# Substitutions in an antibody Fv against a VOC domain-containing protein

The target is a VOC domain-containing protein with the sequence: MRAKIALITVLTNKISKMKNFYTEVLGFTIKSETDGYIELVNEGVRFAICTRHIMADITDNHESFAEEHKGQAFELAFPCASAEDVKSTYHELVSKGAIPIKEPATMPWGQTTAFFADPEGNIHEIFAD

The starting Fv, with its heavy chain (HC) and light chain (LC) each numbered sequentially, is: VH: QVQLVQSGAEVKKPGASVKVSCKASGYTFTDYIIHWVRQAPGQGLEWVGWIFPKLDVTFYAQKFRGRVTMTRDTSISTAYMELSRLRSDDTAVYYCARDSDEGFYIVMAYWGRGTLVTVSS VL: QAVLTQPPSVSGAPGQRVTISCTGSSSYNEAAFIVHWYQQLPGTAPKLLIYGSDNRASGVPDRFSGSKSGTSASLAITGLQAEDEADYYCQSYNPSLNGQVFGGGTQLTVL

Folding the sequences together gives this model.
Amino acid sequence: MRAKIALITVLTNKISKMKNFYTEVLGFTIKSETDGYIELVNEGVRFAICTRHIMADITDNHESFAEEHKGQAFELAFPCASAEDVKSTYHELVSKGAIPIKEPATMPWGQTTAFFADPEGNIHEIFAD
Amino acid sequence: QVQLVQSGAEVKKPGASVKVSCKASGYTFTDYIIHWVRQAPGQGLEWVGWIFPKLDVTFYAQKFRGRVTMTRDTSISTAYMELSRLRSDDTAVYYCARDSDEGFYIVMAYWGRGTLVTVSS
Amino acid sequence: QAVLTQPPSVSGAPGQRVTISCTGSSSYNEAAFIVHWYQQLPGTAPKLLIYGSDNRASGVPDRFSGSKSGTSASLAITGLQAEDEADYYCQSYNPSLNGQVFGGGTQLTVL
């Protein structure tokens, strides 16, 4: 098998709050929406938000979809135009309801990054090279 | 029905610390931010900070950094604010408030009744 | 050095319209200027009225409304009633302070 990531799905018990965050705070547009599943417009790889209930149903009620989210298993990284744009974008996101995790800083590898959480507590980053 | 029940009034001397509690009920405690806001007698509202219980993430007003610690105990659905090195101008009613059910903004939708902290010599 | 400036007091007669302003300092830009409004009745905890500059909180009468233009926000109260006599606070995130800020409050008197 030569693997490619075709779709990323973020899981939630708070679909309306997550939808509003990704569309109104992060600026995604909706490609399609059904009850409990929202696909967002994204280039290169498909991107969606899905209820944990749907995932439980299609996996014969696997217990892991009923459990509370603990720890961070993956992160998403969203590009900014410059280090200055990372700083201004971070404050705009926080003003709109992103949970601040780490203020903008230049990393040992040279990027400027900042970190925020979505309403589910998933920690993601904004960055500039 | 969302309820926030705060600990009782406290009298402290300058230089001491105080720890105010806020017991939440009627919702999933870890899903919502808890703010702390104070109001000195005859004065306006002053934001102290907030905690997101799910991640144990705190966000403090610059004025209180180094003196305030916000914690929680998820097993009893309780948030705490500890303020150290107290001085007379820390005398205030201290409120806890829960974030909103609606929208995506971090706001103060449900309020406790407040805890009077008096700092006097 | 107030970050959010409100008039200290406003007044109106029953049935009238009043407005309360909230003006952001030069530390705000339009993109970061989002205002929430709270009512505090005497001897009680504050109550959320308006969030995101123009959304009414659940259970708030439609005679309360909010608006924003640039770095200035306004709370409007129409059909003024005696029970509207209270202190009103605006609140916003401030990028320079990296934190939440309240305005100084406005005492509304119903004549």
């Amino acid at each position: 098998m030569r693997a490619k990531i075709a779709l990323i799905t973020v899981l939630t018990n708070k679909i309306s709050k997550m939808k509003n965050f990704y569309t109104e705070v992060l600026g995604f547009t909706i490609k399609s929406e059904t009850d409990g599943y929202i696909e967002l417009v994204n280039e290169g790889v498909r991107f969606a938000i899905c209820t944990r209930h749907i995932m439980a149903d299609i996996t014969d009620n696997h217990e892991s979809f009923a459990e509370e989210h603990k720890g961070q298993a993956f992160e998403l990284a969203f590009p900014c135009a410059s280090a200055e744009d990372v700083k201004s974008t971070y404050h705009e996101l926080v003003s709109k309801g992103a949970i601040p995790i780490k203020e903008p800083a230049t990393m040992p590898w040279g990027q400027t990054t900042a970190f925020f959480a979505d309403p589910e507590g998933n920690i993601h980053e904004i960055f500039a090279d | 029905q969302v309820q926030l029940v705060q600990s009782g009034a406290e009298v402290k001397k300058p230089g001491a610390s105080v720890k105010v509690s806020c017991k939440a009920s009627g919702y999933t405690f870890t899903d919502y931010i808890i703010h702390w806001v104070r109001q000195a007698p005859g004065q306006g509202l002053e934001w102290v900070g907030w905690i997101f219980p799910k991640l144990d993430v705190t966000f403090y007003a610059q004025k209180f950094r180094g003196r305030v610690t916000m914690t929680r105990d998820t097993s009893i659905s309780t948030a705490y604010m500890e303020l150290s090195r107290l001085r007379s101008d820390d005398t205030a009613v201290y409120y806890c408030a829960r974030d909103s059910d609606e929208g995506f903004y971090i706001v103060m939708a449900y309020w406790g009744r407040g805890t009077l902290v008096t700092v006097s010599s | 050095q107030a970050v959010l400036t409100q008039p200290p007091s406003v007044s109106g007669a029953p049935g009238q319209r009043v407005t309360i302003s909230c003006t952001g300092s030069s530390s705000y830009n339009e993109a970061a200027f989002i205002v929430h409004w709270y009512q505090q009745l005497p001897g009680t905890a504050p109550k959320l009225l308006i969030y995101g500059s123009d959304n009414r909180a659940s259970g708030v009468p439609d005679r309360f409304s909010g608006s924003k233009s640039g770095t200035s926000a306004s709370l409007a109260i129409t059909g003024l009633q005696a029970e509207d006599e209270a202190d009103y606070y605006c609140q916003s995130y401030n990028p320079s302070l990296n934190g939440q800020v309240f305005g100084g409050g406005t005492q509304l008197t119903v004549l």

Every structure and effect described here is a computed prediction, and none rests on a binding measurement.

## HC D31Y and HC D101Q

Combining HC D31Y in CDR-H1 with HC D101Q in CDR-H3 decreases predicted affinity relative to the starting design, which remains the baseline. HC Asp31 rests against target Lys14. The tyrosine keeps that contact, adds a backbone hydrogen bond to it, and both touches and hydrogen-bonds to target Asn13. HC residue 101 only grazes target Lys17 in either form.

The added contacts do not explain the decline. Removing two negative charges near target lysines may be costly, but neither substitution is tested alone.

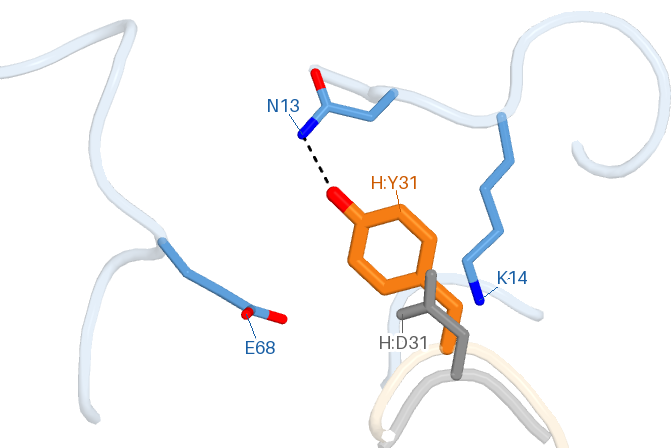
HC D31Y beside target Asn13, Lys14 and Glu68, with the old side chain in gray, the new one in orange and target residues in blue. Dashes in these pictures mark polar contacts in a single prediction; a bond that most other predictions lack is treated as absent in the text.

## HC F52I

With HC F52I in CDR-H2, the Fv is far less likely to bind, by the model. HC Phe52 lies against target Ile99 in the baseline, whereas the mutant cannot be placed reliably on the target. Since isoleucine is also hydrophobic, the loss suggests that the reach or flat face of the ring matters here. Phenylalanine is retained.

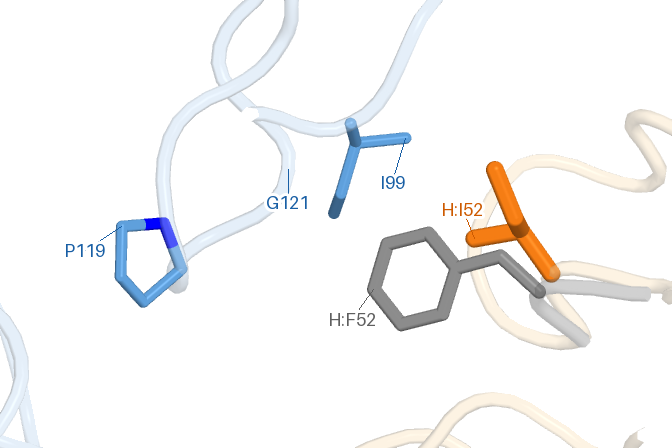
HC F52I with target Ile99, Pro119 and Gly121.

## HC I33K and HC V57S

Predicted affinity decreases sharply when HC I33K in CDR-H1 accompanies HC V57S in CDR-H2, and neither is kept. In the baseline, HC Ile33 meets target Ile99 and HC Val57 meets target Ile101. The mutant gives no dependable bound structure. A charge beside one isoleucine and a small polar group beside the other could each disrupt nonpolar packing, though their shares cannot be separated.

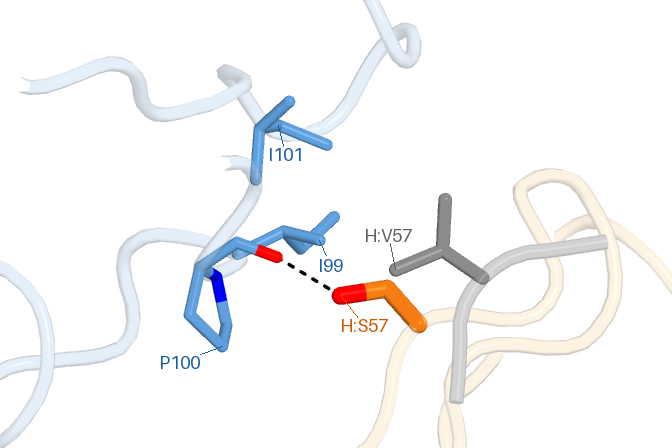
HC V57S near target Ile99, Pro100 and Ile101.

## LC A31G

The CDR-L1 substitution LC A31G leaves predicted affinity essentially unchanged. Alanine and glycine alike make only glancing contact with Glu92 and Ser95 on a target helix. The methyl group therefore appears to contribute little, and the baseline keeps its alanine.

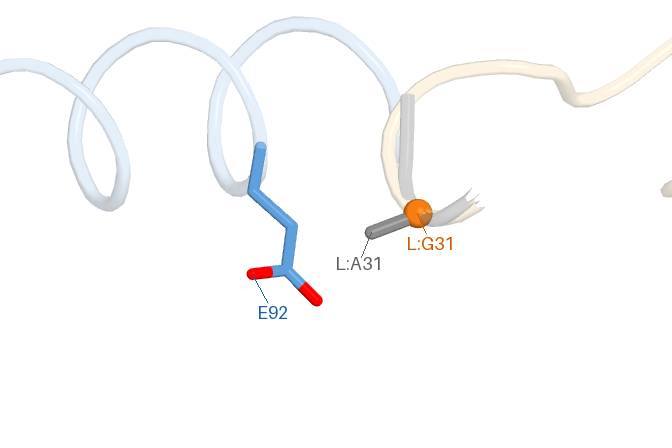
LC A31G next to target Glu92.

## HC L55Q and LC P95G

The mutant carrying HC L55Q in CDR-H2 and LC P95G in CDR-L3 is, by the model, much less likely to bind and is set aside. HC Leu55 originally fits against target Gly121 and Ile123, and LC Pro95 against target His91. The new contacts are too uncertain to describe. Glutamine brings a polar amide to a nonpolar contact, while glycine removes the proline ring and may loosen its loop. Either or both could be responsible.

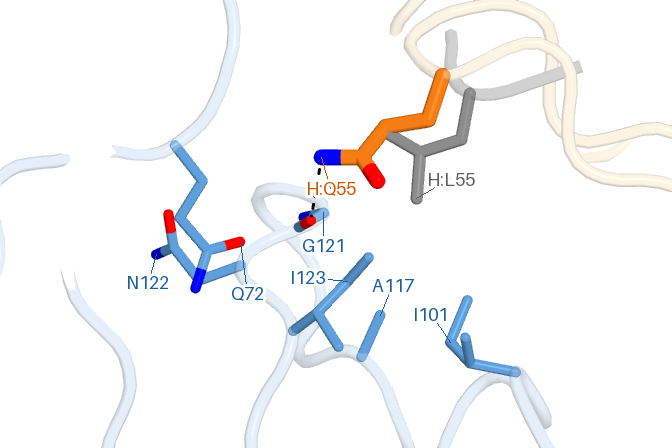
HC L55Q among target residues including Ile101, Gly121 and Ile123.

## HC F52W

Predicted affinity holds about level with HC F52W. Tryptophan preserves the contact with target Ile99 and extends to Pro119 and Gly121 in a target loop. Nearby, HC Lys54 trades its salt bridge with target Glu120 for simple packing, which may offset the added surface.

Set beside HC F52I, this result suggests that the position favors an aromatic ring and has room for a larger one. The baseline still carries phenylalanine.

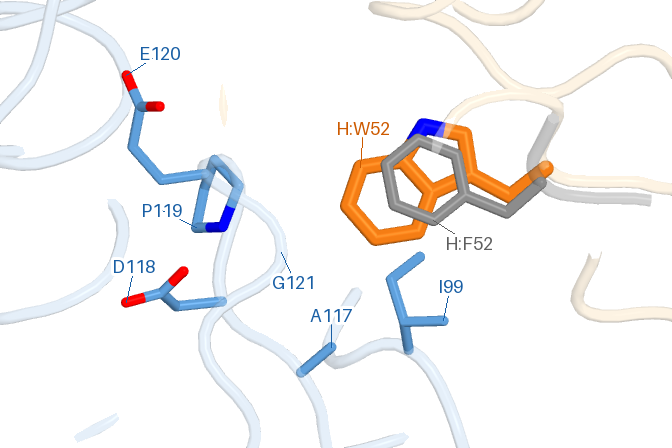
HC F52W with target Ile99 and the stretch from Ala117 to Gly121.

## HC I33Y and HC F52Y

Together, HC I33Y and HC F52Y cause a large decrease in predicted affinity, so the baseline stands. Both original side chains touch target Ile99, and no trustworthy arrangement emerges for the mutant. Because HC position 52 accepts tryptophan, size alone at that site is an unlikely cause. HC Tyr33 may crowd the shared contact, or the hydroxyl of HC Tyr52 may be buried without a partner.

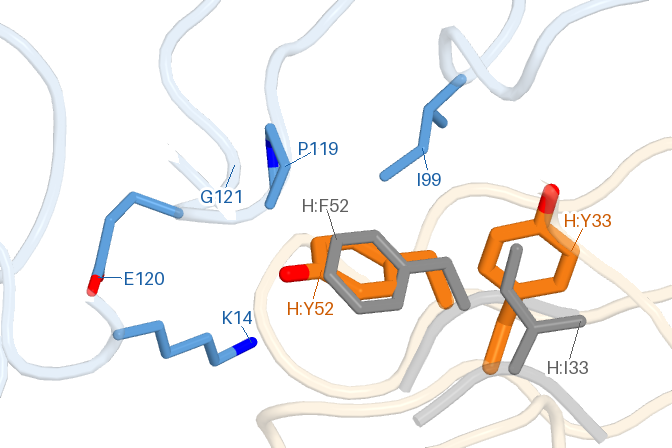
HC I33Y and HC F52Y with target Lys14, Ile99 and Pro119 to Gly121.

## HC S100H

The model finds the CDR-H3 mutant HC S100H about as likely to bind as the baseline. Serine and histidine both make a backbone hydrogen bond to target Lys17. Such a bond can persist through a change of side chain, which plausibly explains the tolerance. Histidine is not carried forward.

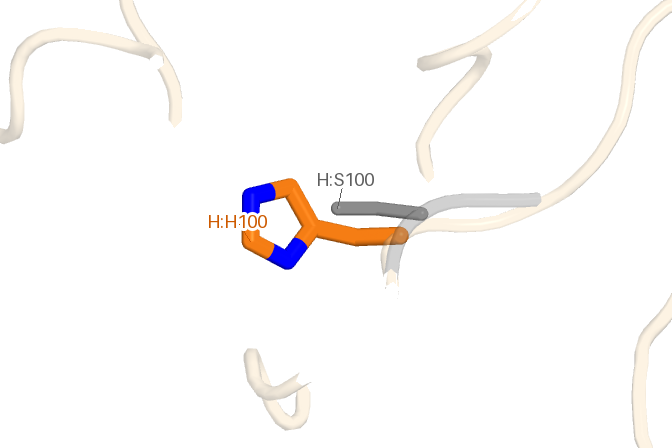
HC S100H, with no target residue near enough to be drawn.

## HC D99Y

Introducing HC D99Y into CDR-H3 greatly decreases predicted affinity, and aspartate stays. HC Asp99 only brushes target Lys17, and the mutant's position on the target is unresolved, so direct contacts explain little. The bulky ring may disturb the loop, and losing a negative charge near the lysine may add to the cost.

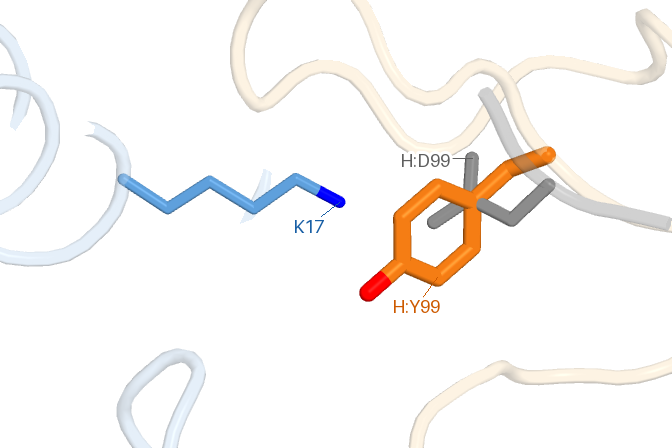
HC D99Y beside target Lys17.

## HC I106E

HC I106E, also in CDR-H3, makes binding far less likely in the model and is discarded. HC Ile106 sits against target Gly97 and Ile99, but no reliable complex is obtained with glutamate. A carboxylate here would probably have to shed water against a nonpolar surface with no compensating charge.

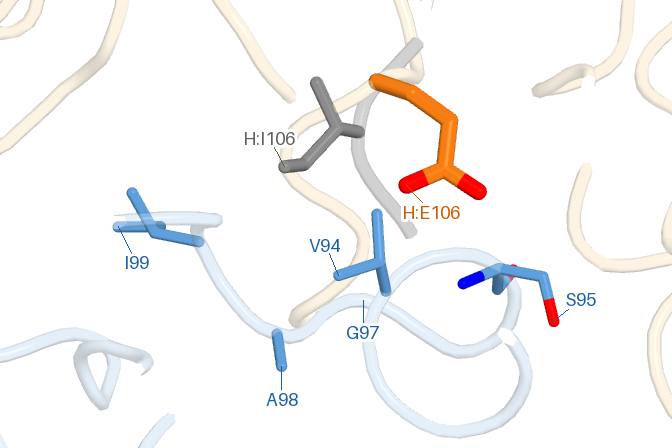
HC I106E with target Val94, Ser95, Gly97, Ala98 and Ile99.

## HC L55D

A steep decrease in predicted affinity follows HC L55D, leaving the baseline as it is. Leucine contacts target Gly121 and Ile123, while the aspartate mutant has no well-defined binding mode. Aspartate is shorter and charged, so the position probably needs nonpolar bulk. This reading also fits the earlier mutant containing HC L55Q, without showing whether LC P95G is harmless.

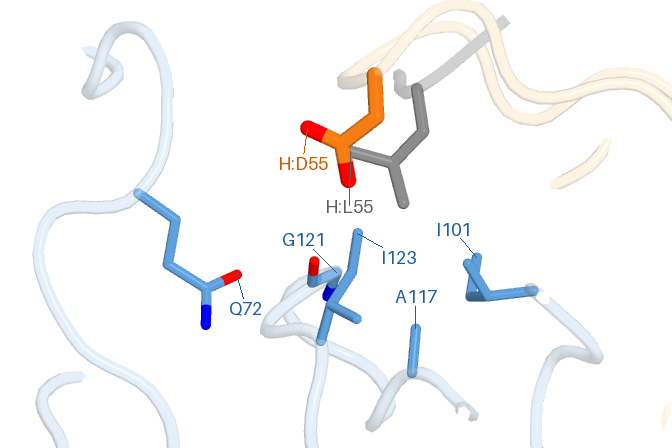
HC L55D with target Gln72, Ile101, Ala117, Gly121 and Ile123.

## HC S100D

Predicted affinity increases with HC S100D, and this mutant becomes the baseline. Aspartate retains the backbone hydrogen bond to target Lys17. Further along CDR-H3, new backbone hydrogen bonds join HC Glu102 to target Asn20 and HC Gly103 to target Lys17, while HC Phe104 loses contact with target Lys96.

The loop appears to settle more closely against the helix bearing target Lys17. Since histidine makes no appreciable difference here, the benefit may come from the negative charge or from a loop shape that aspartate supports.

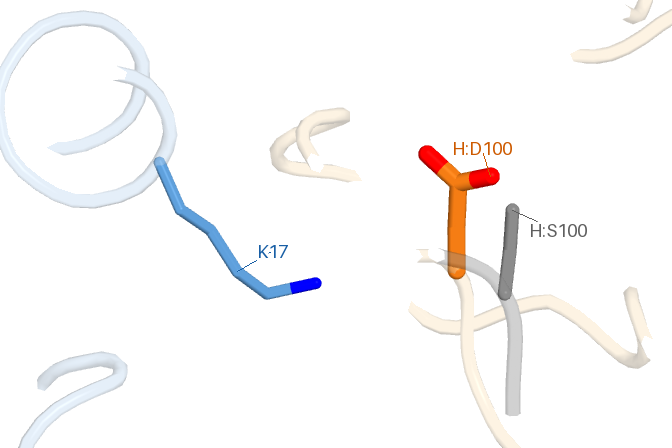
HC S100D near target Lys17.

## HC F104P

Adding HC F104P makes the Fv more likely to bind, by the model, and the substitution joins HC S100D in the baseline. Although much smaller, proline touches the same helical target residues as phenylalanine: Asn20, Glu24 and Val25. Elsewhere, HC Lys54 gains packing against target Glu120, and LC Ile34 loses contact with target Ser95.

Proline restricts its own backbone, so it may hold CDR-H3 near its bound shape. This is an inference, as the local contacts alone do not account for the gain.

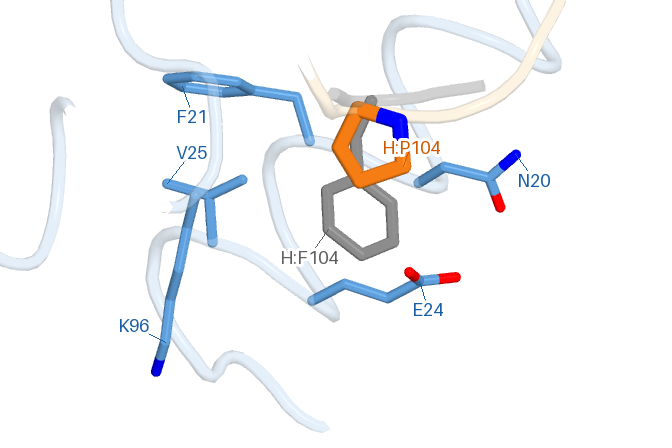
HC F104P with target Asn20, Phe21, Glu24, Val25 and Lys96.

## HC D99E and LC Q100F

Pairing HC D99E with LC Q100F in CDR-L3 increases predicted affinity, and both are kept. Where HC Asp99 scarcely reaches target Lys17, glutamate, longer by one methylene, forms a salt bridge. LC Gln100 has no persistent target contact, whereas phenylalanine lightly touches target Val94. LC Ile34 also regains its contact with target Ser95.

The salt bridge is a plausible source of the gain and is consistent with the poor result for uncharged tyrosine at HC position 99. However, no mutant isolates either substitution, so the credit belongs to the pair.

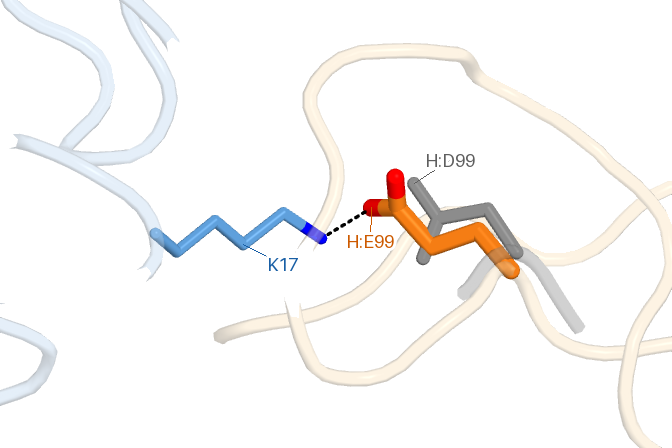
HC D99E alongside target Lys17.

## HC D99E, HC S100D, HC F104P and LC Q100F together

The best design of the series carries these four substitutions. Its predicted affinity is far higher than that of the starting Fv, and its interface is modelled with confidence.

Its sequence is: VH: QVQLVQSGAEVKKPGASVKVSCKASGYTFTDYIIHWVRQAPGQGLEWVGWIFPKLDVTFYAQKFRGRVTMTRDTSISTAYMELSRLRSDDTAVYYCAREDDEGPYIVMAYWGRGTLVTVSS VL: QAVLTQPPSVSGAPGQRVTISCTGSSSYNEAAFIVHWYQQLPGTAPKLLIYGSDNRASGVPDRFSGSKSGTSASLAITGLQAEDEADYYCQSYNPSLNGFVFGGGTQLTVL

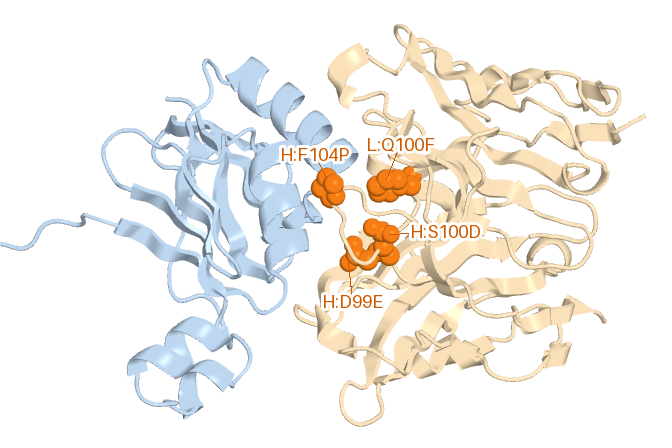
The whole final complex, with the target in pale blue, the Fv in pale orange and side chains that differ from the start as orange spheres.

## What the predictions favor against this target

The predictions favor nonpolar cover over target Gly97, Ile99 to Ile101 and Gly121. HC Ile33, Trp50, Phe52, Leu55, Val57, Phe59 and Ile106 supply it. HC position 52 does best with phenylalanine or tryptophan, and HC positions 55 and 106 appear to need hydrophobic side chains.

At the target helix bearing Lys17 and Asn20, the preferred CDR-H3 is acidic and probably constrained. HC Glu99 reaches the lysine, HC Asp100 accompanies added backbone hydrogen bonding, and HC Pro104 lies against the helix. The light chain meets target His91 to Lys96 mainly through LC Ile34, Tyr93 and Pro95, although none of these is varied alone. LC Phe100 is favored only as tested, together with HC Glu99.

The clearest things to avoid are acidic residues at HC positions 55 and 106, isoleucine at HC position 52 and tyrosine at HC position 99. Paired substitutions also argue, less specifically, against polar or bulky replacements around target Ile99 and Ile101, and against replacing both HC Asp31 and HC Asp101. Extra contact alone does not reliably increase predicted affinity, which seems to depend more on matching charge, reach and shape to the local target surface.